The antibody Fv in this study covered a largely helical surface of a DUF4258 domain-containing protein from Thermoproteaceae, where charged side chains lay among aromatic and aliphatic ones. All structures and binding outcomes described here came from computational prediction, not from measurement.

Target sequence: MCELTFHAEQRLRLRIYELKSSGVCIDDFEQEIIKAIEHACNGEYVNARNNQRILCMPINKCSNVMVIIIYTPIKYNGKKIKIITVIPTTKDKTIKRYCNYYKS

Starting Fv: VH: QVQLQQPGAELVKPGASVKMSCKASGYTFTEYYITWVKQRPGQGLEWIGDIYPEDGDTNYNEKFKSKATLTVDTSSSTAYMQLRSLTSEDSAVYYCARIAIGFFRPGDHDAYWGQGTSVTVSS VL: DIVLTQSPVSLAVSLGQRATISCRASESLYLLFFDDLYWYQQKPGQAPKLLIYRASKLASGIPARFSGSGSRTDFTLTIHPVEADDVATYYCQQGIGLPWTFGGGTKLEIK

Co-folded model of the target and the binder:
Amino acid sequence: MCELTFHAEQRLRLRIYELKSSGVCIDDFEQEIIKAIEHACNGEYVNARNNQRILCMPINKCSNVMVIIIYTPIKYNGKKIKIITVIPTTKDKTIKRYCNYYKS
Amino acid sequence: QVQLQQPGAELVKPGASVKMSCKASGYTFTEYYITWVKQRPGQGLEWIGDIYPEDGDTNYNEKFKSKATLTVDTSSSTAYMQLRSLTSEDSAVYYCARIAIGFFRPGDHDAYWGQGTSVTVSS
Amino acid sequence: DIVLTQSPVSLAVSLGQRATISCRASESLYLLFFDDLYWYQQKPGQAPKLLIYRASKLASGIPARFSGSGSRTDFTLTIHPVEADDVATYYCQQGIGLPWTFGGGTKLEIK
Repeated sequence: MCELTFHAEQRLRLRIYELKSSGVCIDDFEQEIIKAIEHACNGEYVNARNNQRILCMPINKCSNVMVIIIYTPIKYNGKKIKIITVIPTTKDKTIKRYCNYYKS
Repeated sequence: QVQLQQPGAELVKPGASVKMSCKASGYTFTEYYITWVKQRPGQGLEWIGDIYPEDGDTNYNEKFKSKATLTVDTSSSTAYMQLRSLTSEDSAVYYCARIAIGFFRPGDHDAYWGQGTSVTVSS
Repeated sequence: DIVLTQSPVSLAVSLGQRATISCRASESLYLLFFDDLYWYQQKPGQAPKLLIYRASKLASGIPARFSGSGSRTDFTLTIHPVEADDVATYYCQQGIGLPWTFGGGTKLEIK
């Protein structure tokens, strides 16, 4: 698994906690979020801006949650992709902002 | 080698403001949160908030949102906390800390604390 | 806010014996892979010092006579054997939800 920033790690846990507290089902989030991070680490994306790529993956189980991963591609020998943020969200505005606008 | 340097004491008058510093050294300042904690004499610890120096992103304990403002100066590797409208309730030791407990980072589980700034609010 | 209740408020333990400190959370601290429960030691006039992270993991440089156990809402810090250097106040802290909160503290003294 490629590197996440400390900010990305802390925000991910806080966001999942907030989703759970609001009544969103978080069963199997461990597996689904790890899968999404691995897809981003393999260079998958649905959108790009500046020098960052954006991957959006829906959680397949109990909720209408989109996992949004923003990362920088690292182009040197032996360097891994760097995950800048991971956003699990149910907010339509956020999903539309990152996920639905760009098909290339 | 990681160090957080805080001034030892501040004596201030009620109603005034104070801005205290936390100068970081021995690590890349922009990559770690700076956390601020209050401790009144003989009492427990209260989390005030934190700041991520790379982008200035902050989290505040709601109890302190109207009292404290967290900022950073990345060119000097220094975090600041300003307390406003001081009362006797604000007399306490204020710590800054770099608490780095990663989720995927097995080697980055540490916490470094400043020695604290003792704020005394007196008439 | 998540409330952490420590017990006892204070205890006195003979050198070489076992000290046991409890921390109970008002909701589960488990999320994904671990419990976000931390233990600190604070001596008078000093900053807190991290002892245990993720309920049971020793922080760097901390002696093995400190150990943490428990999960979800019930956590324990154990000191065995107790040494004179262990006279301090001990705090638990949760990191699962904002604001981060601390327990009220447990003062350890030598009997």

Numbering runs sequentially along each chain. Antibody residues carry the label VH or VL, and unlabelled residues belong to the target.

At the outset, VH covered F6, H7, Q10 and R11, and its CDR-H3 placed VH F104 among M1, L4, E9 and I37. VL lay along R13, L14, I16 and Y17, extending to E30 and I34. Each variant was built on, and compared with, the best design so far, called the incumbent.

## Variant 1: CDR-L1 and CDR-L3

Together, VL L32I and VL W100E were predicted to weaken binding. The isoleucine kept the leucine's contacts with I16 and E30, while the glutamate lost the tryptophan's faint touch on Q10. Hydrogen bonds from VH Y33 to H7 and from the VL L31 backbone to R13 also disappeared. Neither mutation could be blamed separately.

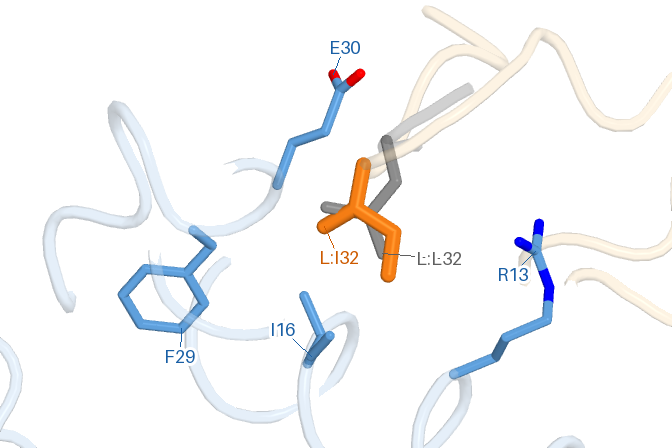
VL L32I near R13, I16, F29 and E30, with the old side chain gray, the new one orange and target residues blue. Only one of the repeated predictions is pictured each time, with dashes for its possible hydrogen bonds; the description keeps to bonds found in a majority of the models.

## Variant 2: CDR-L3

VL W100Y was predicted to strengthen binding. Where tryptophan had only grazed Q10, tyrosine rested against L14. The smaller ring probably fitted this nonpolar spot better, outweighing the loss of packing between VL E27 and Y17. This variant became the incumbent.

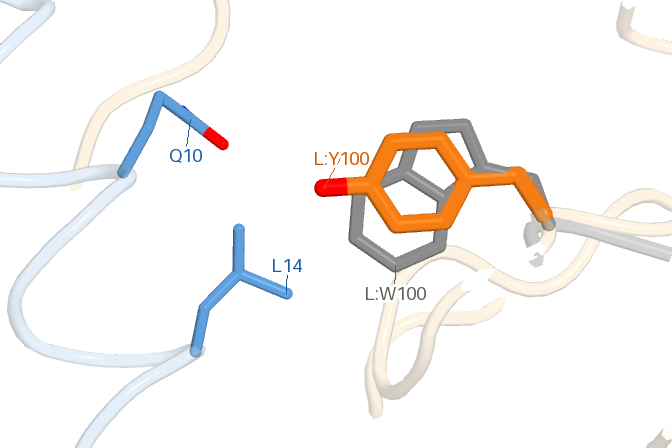
VL W100Y beside Q10 and L14.

## Variant 3: CDR-H2

Predicted binding was essentially unchanged by VH Y52I, which was not kept. Isoleucine preserved the contact with H7 and also reached R11. VH D50 gained polar links to Q10 and R11, while VH Y33 lost its hydrogen bond to H7. An aromatic ring seemed dispensable at VH 52.

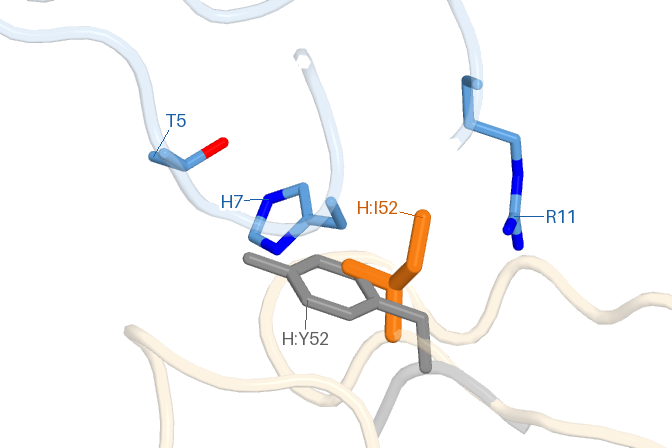
VH Y52I with T5, H7 and R11.

## Variant 4: CDR-L3

The single mutation VL Y100E was predicted to weaken binding. Glutamate gave up the contact with L14 and found no lasting partner. A carboxylate is costly to remove from water and offers little to a leucine, which plausibly explained why tyrosine was retained.

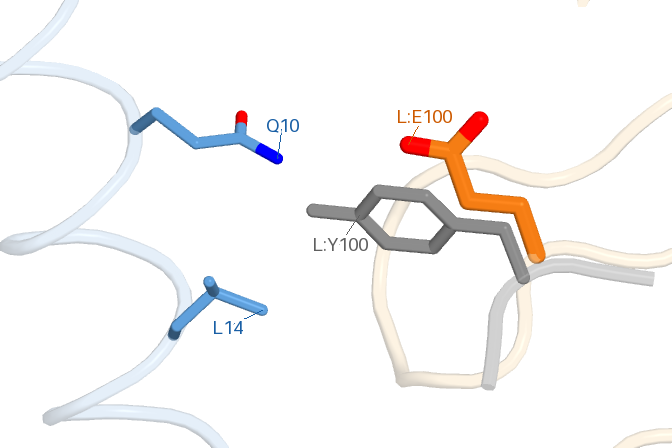
VL Y100E near Q10 and L14.

## Variant 5: CDR-L1

VL D36Y neither strengthened nor weakened predicted binding appreciably. A salt bridge with R13 gave way to a ring lying against the same arginine. Arginine can partner both carboxylates and aromatic rings, so one interaction may have compensated for the other. The aspartate stayed.

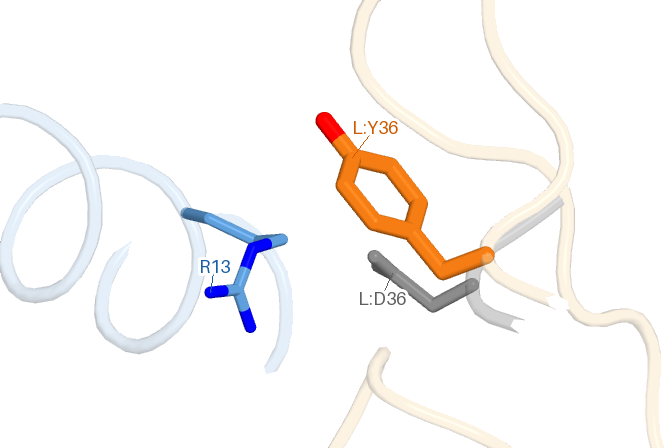
VL D36Y next to R13.

## Variant 6: CDR-H3 and CDR-L1

Combining VH F104Y with VL L32M was predicted to weaken binding. Tyrosine still met L4, I34 and I37 and kept the backbone hydrogen bond to E9, but no longer lay against M1 or E9. Methionine exchanged F29 for I33 and added a backbone bond to E30. A hydroxyl may have suited the nonpolar site of VH 104 poorly, though the two effects were not separable.

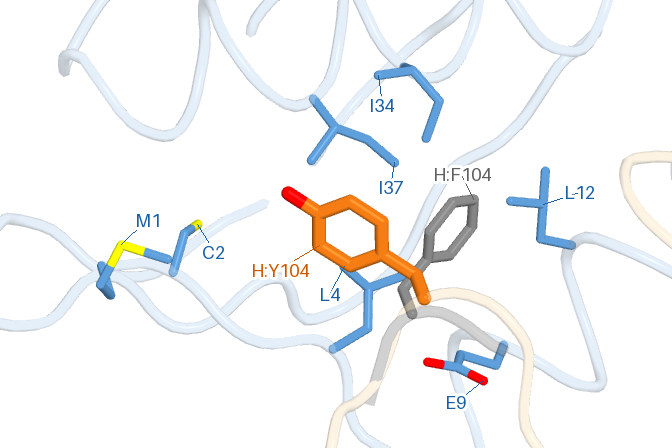
VH F104Y among M1, L4, E9, I34 and I37.

## Variant 7: CDR-H3 and CDR-L3

Binding was predicted to weaken with VH F104I, VL I96L, VL G97P and VL L98D. The isoleucine reached M1 and L4 but fell short of I34 and I37. In VL, the leucine kept Y17 and the proline met L14 and Y17, whereas the aspartate abandoned L14. As in variant 4, an acid had replaced a side chain covering L14, one plausible contributor.

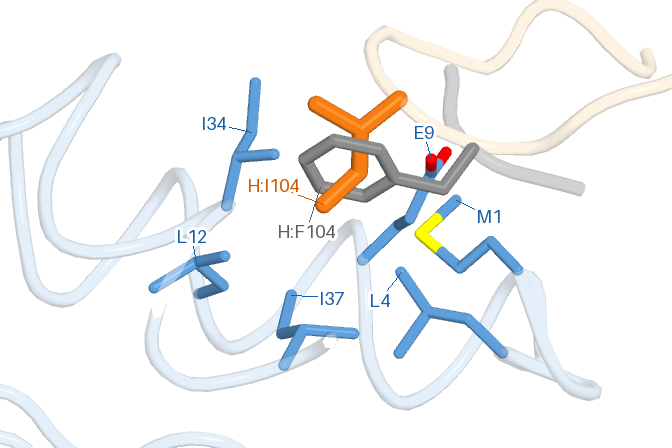
VH F104I with M1, L4, E9, I34 and I37.

## Variant 8: CDR-H3

On its own, VH F104L left predicted binding about level and was not adopted. Leucine retained L4 and the backbone bond to E9 but let go of M1, I34 and I37. The phenylalanine's wider reach was therefore apparently not essential, and its loss alone was unlikely to explain variant 7.

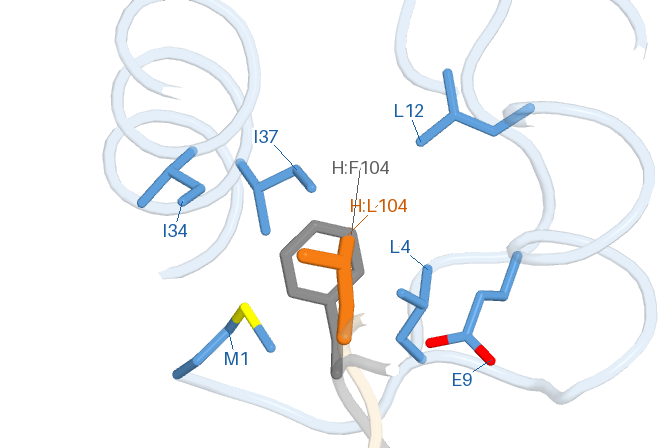
VH F104L near M1, L4, E9, I34 and I37.

## Variant 9: CDRs of both chains

VH D55L, VH I101P, VL Y30R and VL G97M were together predicted to weaken binding greatly. The leucine, proline and methionine gained contacts with H7, R13 and Y17, respectively. The arginine, however, forfeited the tyrosine's hydrogen bond to E30 and only brushed the like-charged K20. Neighbouring VL L31 lost Y17 and its backbone bond to R13. Disturbance of CDR-L1, or a proline constraining CDR-H3, may have outweighed the gains.

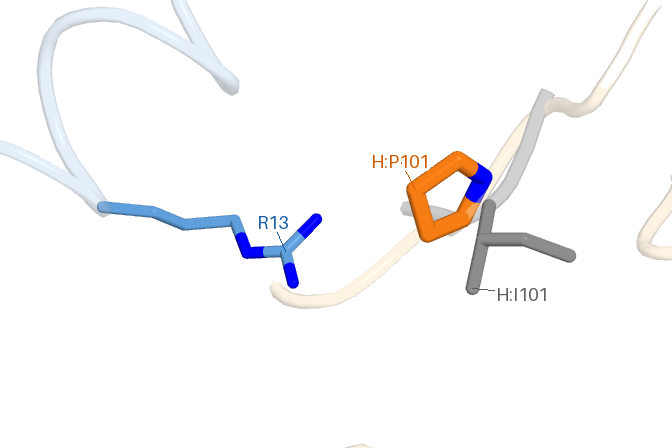
VH I101P beside R13.

## Variant 10: CDR-H3

The pair VH F103Y and VH H109Q was predicted to strengthen binding, and both were carried forward. The contacts at these positions did not explain the gain: VH 103 kept its backbone bond to E9, and VH 109 had no lasting target partner before or after. New hydrogen bonds from VH D50 and VH N59 to Q10 hinted at an indirect adjustment, although both had also appeared in variant 9.

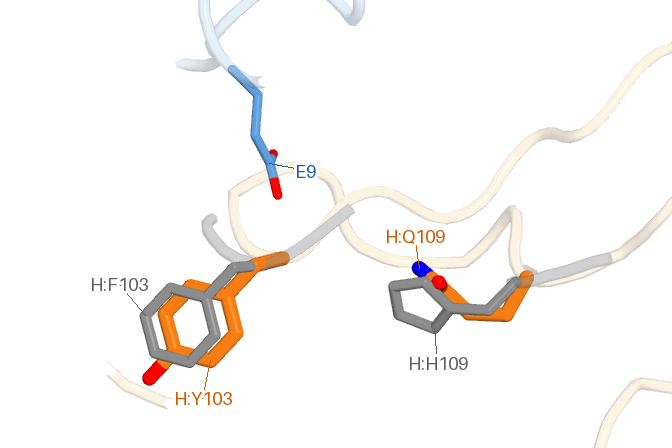
VH F103Y and VH H109Q, shown with E9.

## Variant 11: CDR-H3

With VH A100Y and VH F104M, binding was predicted to weaken sharply. The tyrosine kept the alanine's contact with F6 and added a hydrogen bond to E9, while the methionine lost I34 and I37. VH Y33 left F6, and VH D50 and VH N59 released Q10. Since leucine had been tolerated at VH 104, crowding by the much larger residue at VH 100 was a reasonable but untested explanation.

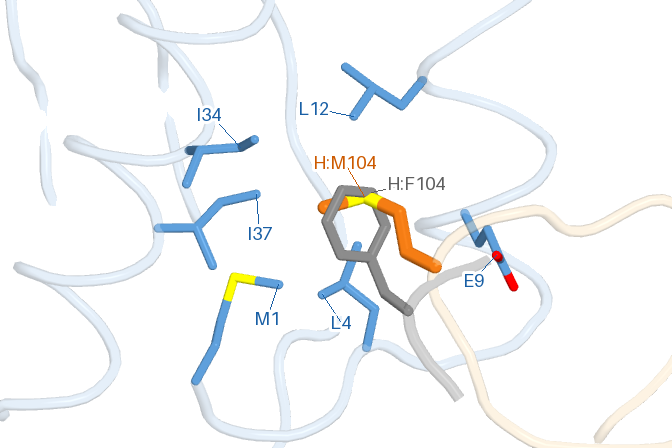
VH F104M among M1, L4, E9, I34 and I37.

## Variant 12: CDR-H3, CDR-L1 and CDR-L3

VH Y103T, VL L31I, VL L32S and VL I96P were predicted to weaken binding severely. The complex could not be modelled reliably, so the new contacts were unknown. In the incumbent, the two leucines had covered R13, I16, Y17, F29 and E30. Reshaping one and making the other small and polar may have undermined that patch, but the threonine or proline could also have contributed.

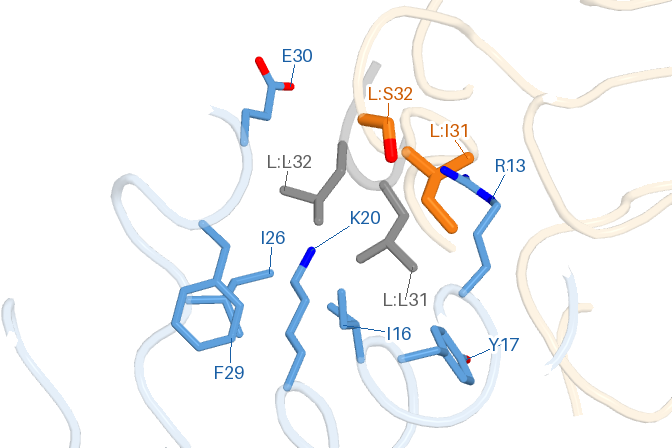
VL L32S and VL L31I, laid onto the earlier design's pose, near R13, I16, Y17, F29 and E30.

## Variant 13: CDR-L1

VL L31D with VL F33H was predicted to weaken binding. The aspartate formed salt bridges with R13 and K20, but surrendered I16 and Y17 and sat near the like-charged E30. Histidine turned from E30 and I34 to Q31, and VL L32 lost F29 and E30. The new ion pairs apparently did not repay the lost nonpolar cover and the likely repulsion.

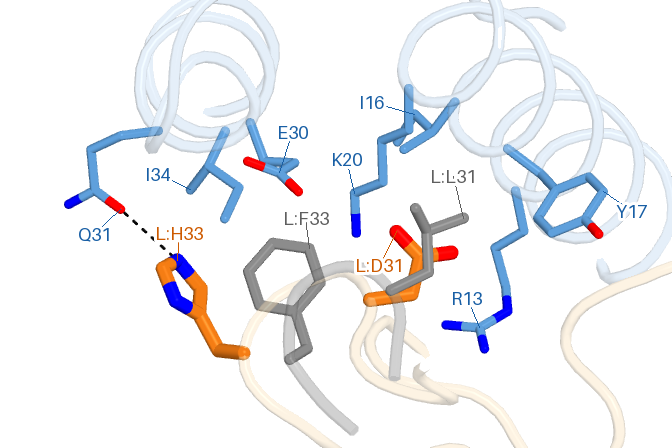
VL L31D and VL F33H with R13, I16, Y17, K20, E30, Q31 and I34.

## Variant 14: CDR-H1, CDR-H3 and CDR-L3

VH E31R, VH Y33D, VH R105H and VL I96V were jointly predicted to strengthen binding. Where glutamate had merely brushed F6, arginine formed a salt bridge with E3. The aspartate gave up F6 and Q10 but hydrogen-bonded to H7. Histidine kept F6 and the bond to the L4 backbone while adding T5, and valine preserved the contact with Y17. Better charge matching near E3 may have helped, though no mutation was isolated. All four passed into the new incumbent.

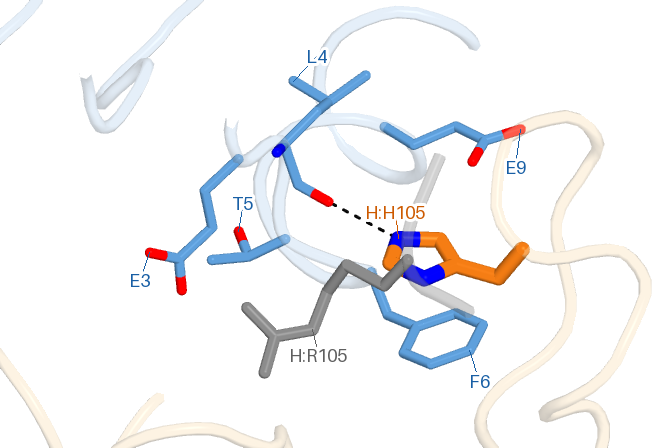
VH R105H alongside E3, L4, T5, F6 and E9.

## Variant 15: CDR-H3

A large weakening of binding was predicted for VH A100V, VH F104Y, VH D108E and VH Q109A. Valine still met F6, but the glutamate and alanine had no lasting target contact. The tyrosine held only E9, losing M1, L4, I34 and I37. Together, these changes suggested that the loop had shifted away from the nonpolar site.

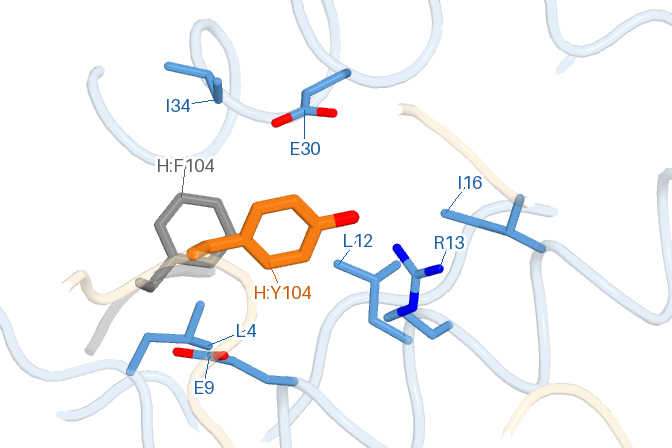
VH F104Y near L4, E9, L12, R13 and I34.

## Variant 16: CDR-H2, CDR-H3 and CDR-L1

The set VH D50N, VH Y103R, VH F104L and VL F34Y was predicted to weaken binding. Asparagine lost the salt bridge to R11, and leucine moved from the phenylalanine's nonpolar partners to L12. The arginine paired with E9 and the tyrosine hydrogen-bonded to R13, yet VH D33 released H7 and VH H105 lost its bond to L4. The added polar links seemingly came at the expense of the existing fit.

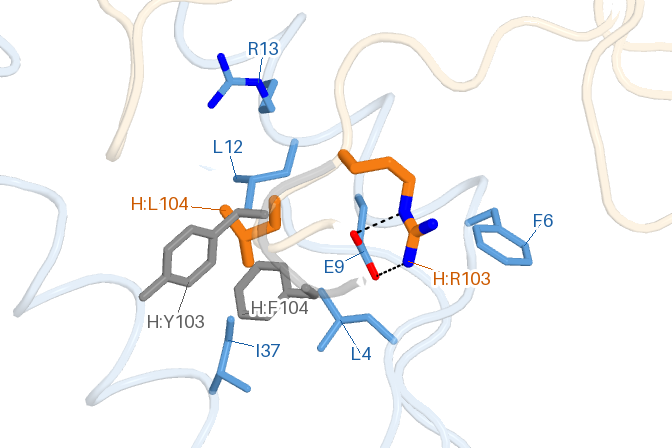
VH F104L and VH Y103R near L4, F6, E9, L12 and I37, with the old binder laid onto the new pose.

## Variant 17: the VH CDRs

VH Y32R, VH D50P, VH I101E and VH Q109N were predicted to weaken binding markedly. Arginine kept the contact with F6, the glutamate only skimmed F6 and Q10, and the asparagine stayed clear of the target. Proline removed the salt bridge to R11 and may have distorted its strand. VH A100 also left F6 and VH F104 left I34, suggesting a broader disturbance.

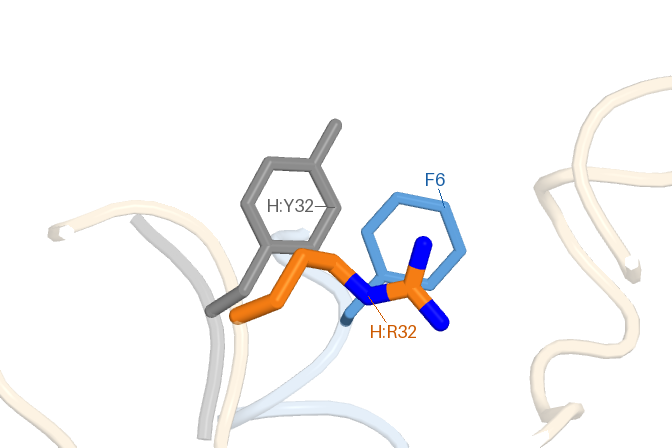
VH Y32R beside F6.

## Variant 18: CDR-H3

Binding was predicted to weaken greatly with VH F104D and VH D108S. The aspartate kept none of the phenylalanine's contacts, and the serine lost F6. VH Y103 and VH H105 also lost their hydrogen bonds to E9 and L4. A carboxylate facing a nonpolar site bordered by E9 probably drove the loop away, though the serine's share was unknown.

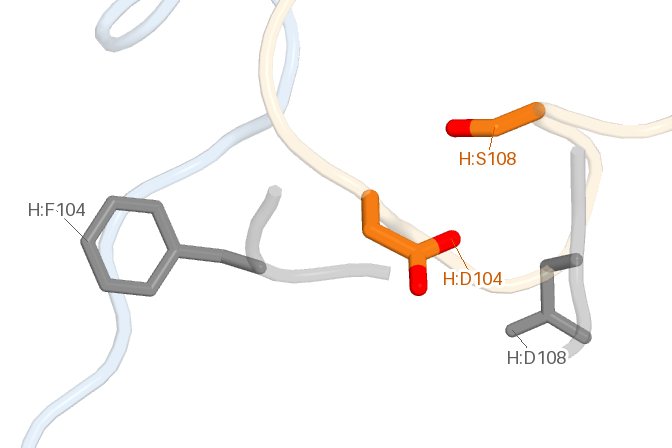
VH F104D and VH D108S, with the old binder laid onto the new pose and no target residue close enough to draw.

## What the target asked of a binder

The best design overall was variant 14, carrying VH E31R, Y33D, F103Y, R105H and H109Q together with VL I96V and W100Y. It was predicted to bind far more strongly than the starting Fv, and its interface was modelled with confidence.

Final Fv: VH: QVQLQQPGAELVKPGASVKMSCKASGYTFTRYDITWVKQRPGQGLEWIGDIYPEDGDTNYNEKFKSKATLTVDTSSSTAYMQLRSLTSEDSAVYYCARIAIGYFHPGDQDAYWGQGTSVTVSS VL: DIVLTQSPVSLAVSLGQRATISCRASESLYLLFFDDLYWYQQKPGQAPKLLIYRASKLASGIPARFSGSGSRTDFTLTIHPVEADDVATYYCQQGVGLPYTFGGGTKLEIK

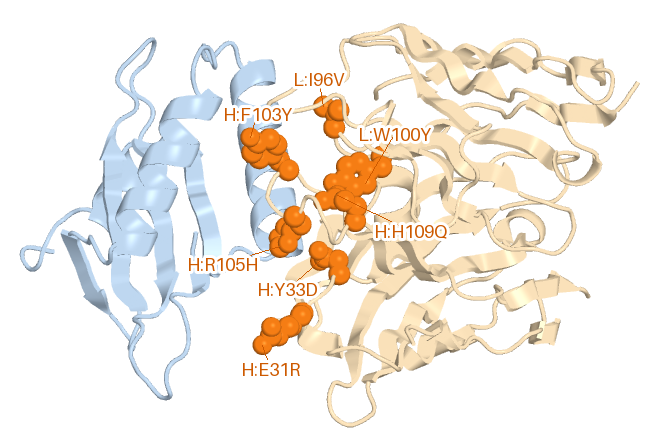
The final complex, with the target pale blue, the binder pale orange and side chains that differ from the start as orange spheres.

The predictions favored nonpolar cover in several places. VH 104 suited phenylalanine, or leucine, facing the site around L4, with the backbones of VH 103 and 104 bonded to E9. VL L31, L32 and F33 spread over the surface from I16 and Y17 to I34, while VL V96 met Y17. VL L98 and Y100 covered L14, and tyrosine at VL 100 was the only gain traced to a single mutation.

Around these patches, the favored design matched the target's polar groups: VH R31 with E3, VH D33 with H7, VH D50 and D57 with R11, and VL Y30 with E30. VH H105 bonded to the L4 backbone and joined VH Y32, A100 and D108 around F6. There was latitude at VH 52, which accepted isoleucine, and at VL 36, where either an acid or a ring served R13.

The predictions disfavored an acid at VL 100 and, on the weaker evidence of combined mutations, acids at VL 31, VL 98 and VH 104. Variants with tyrosine at VH 104, a larger residue at VH 100, a new proline or no aspartate at VH 50 also fared poorly. Added salt bridges and hydrogen bonds did not rescue designs that disturbed the surrounding fit.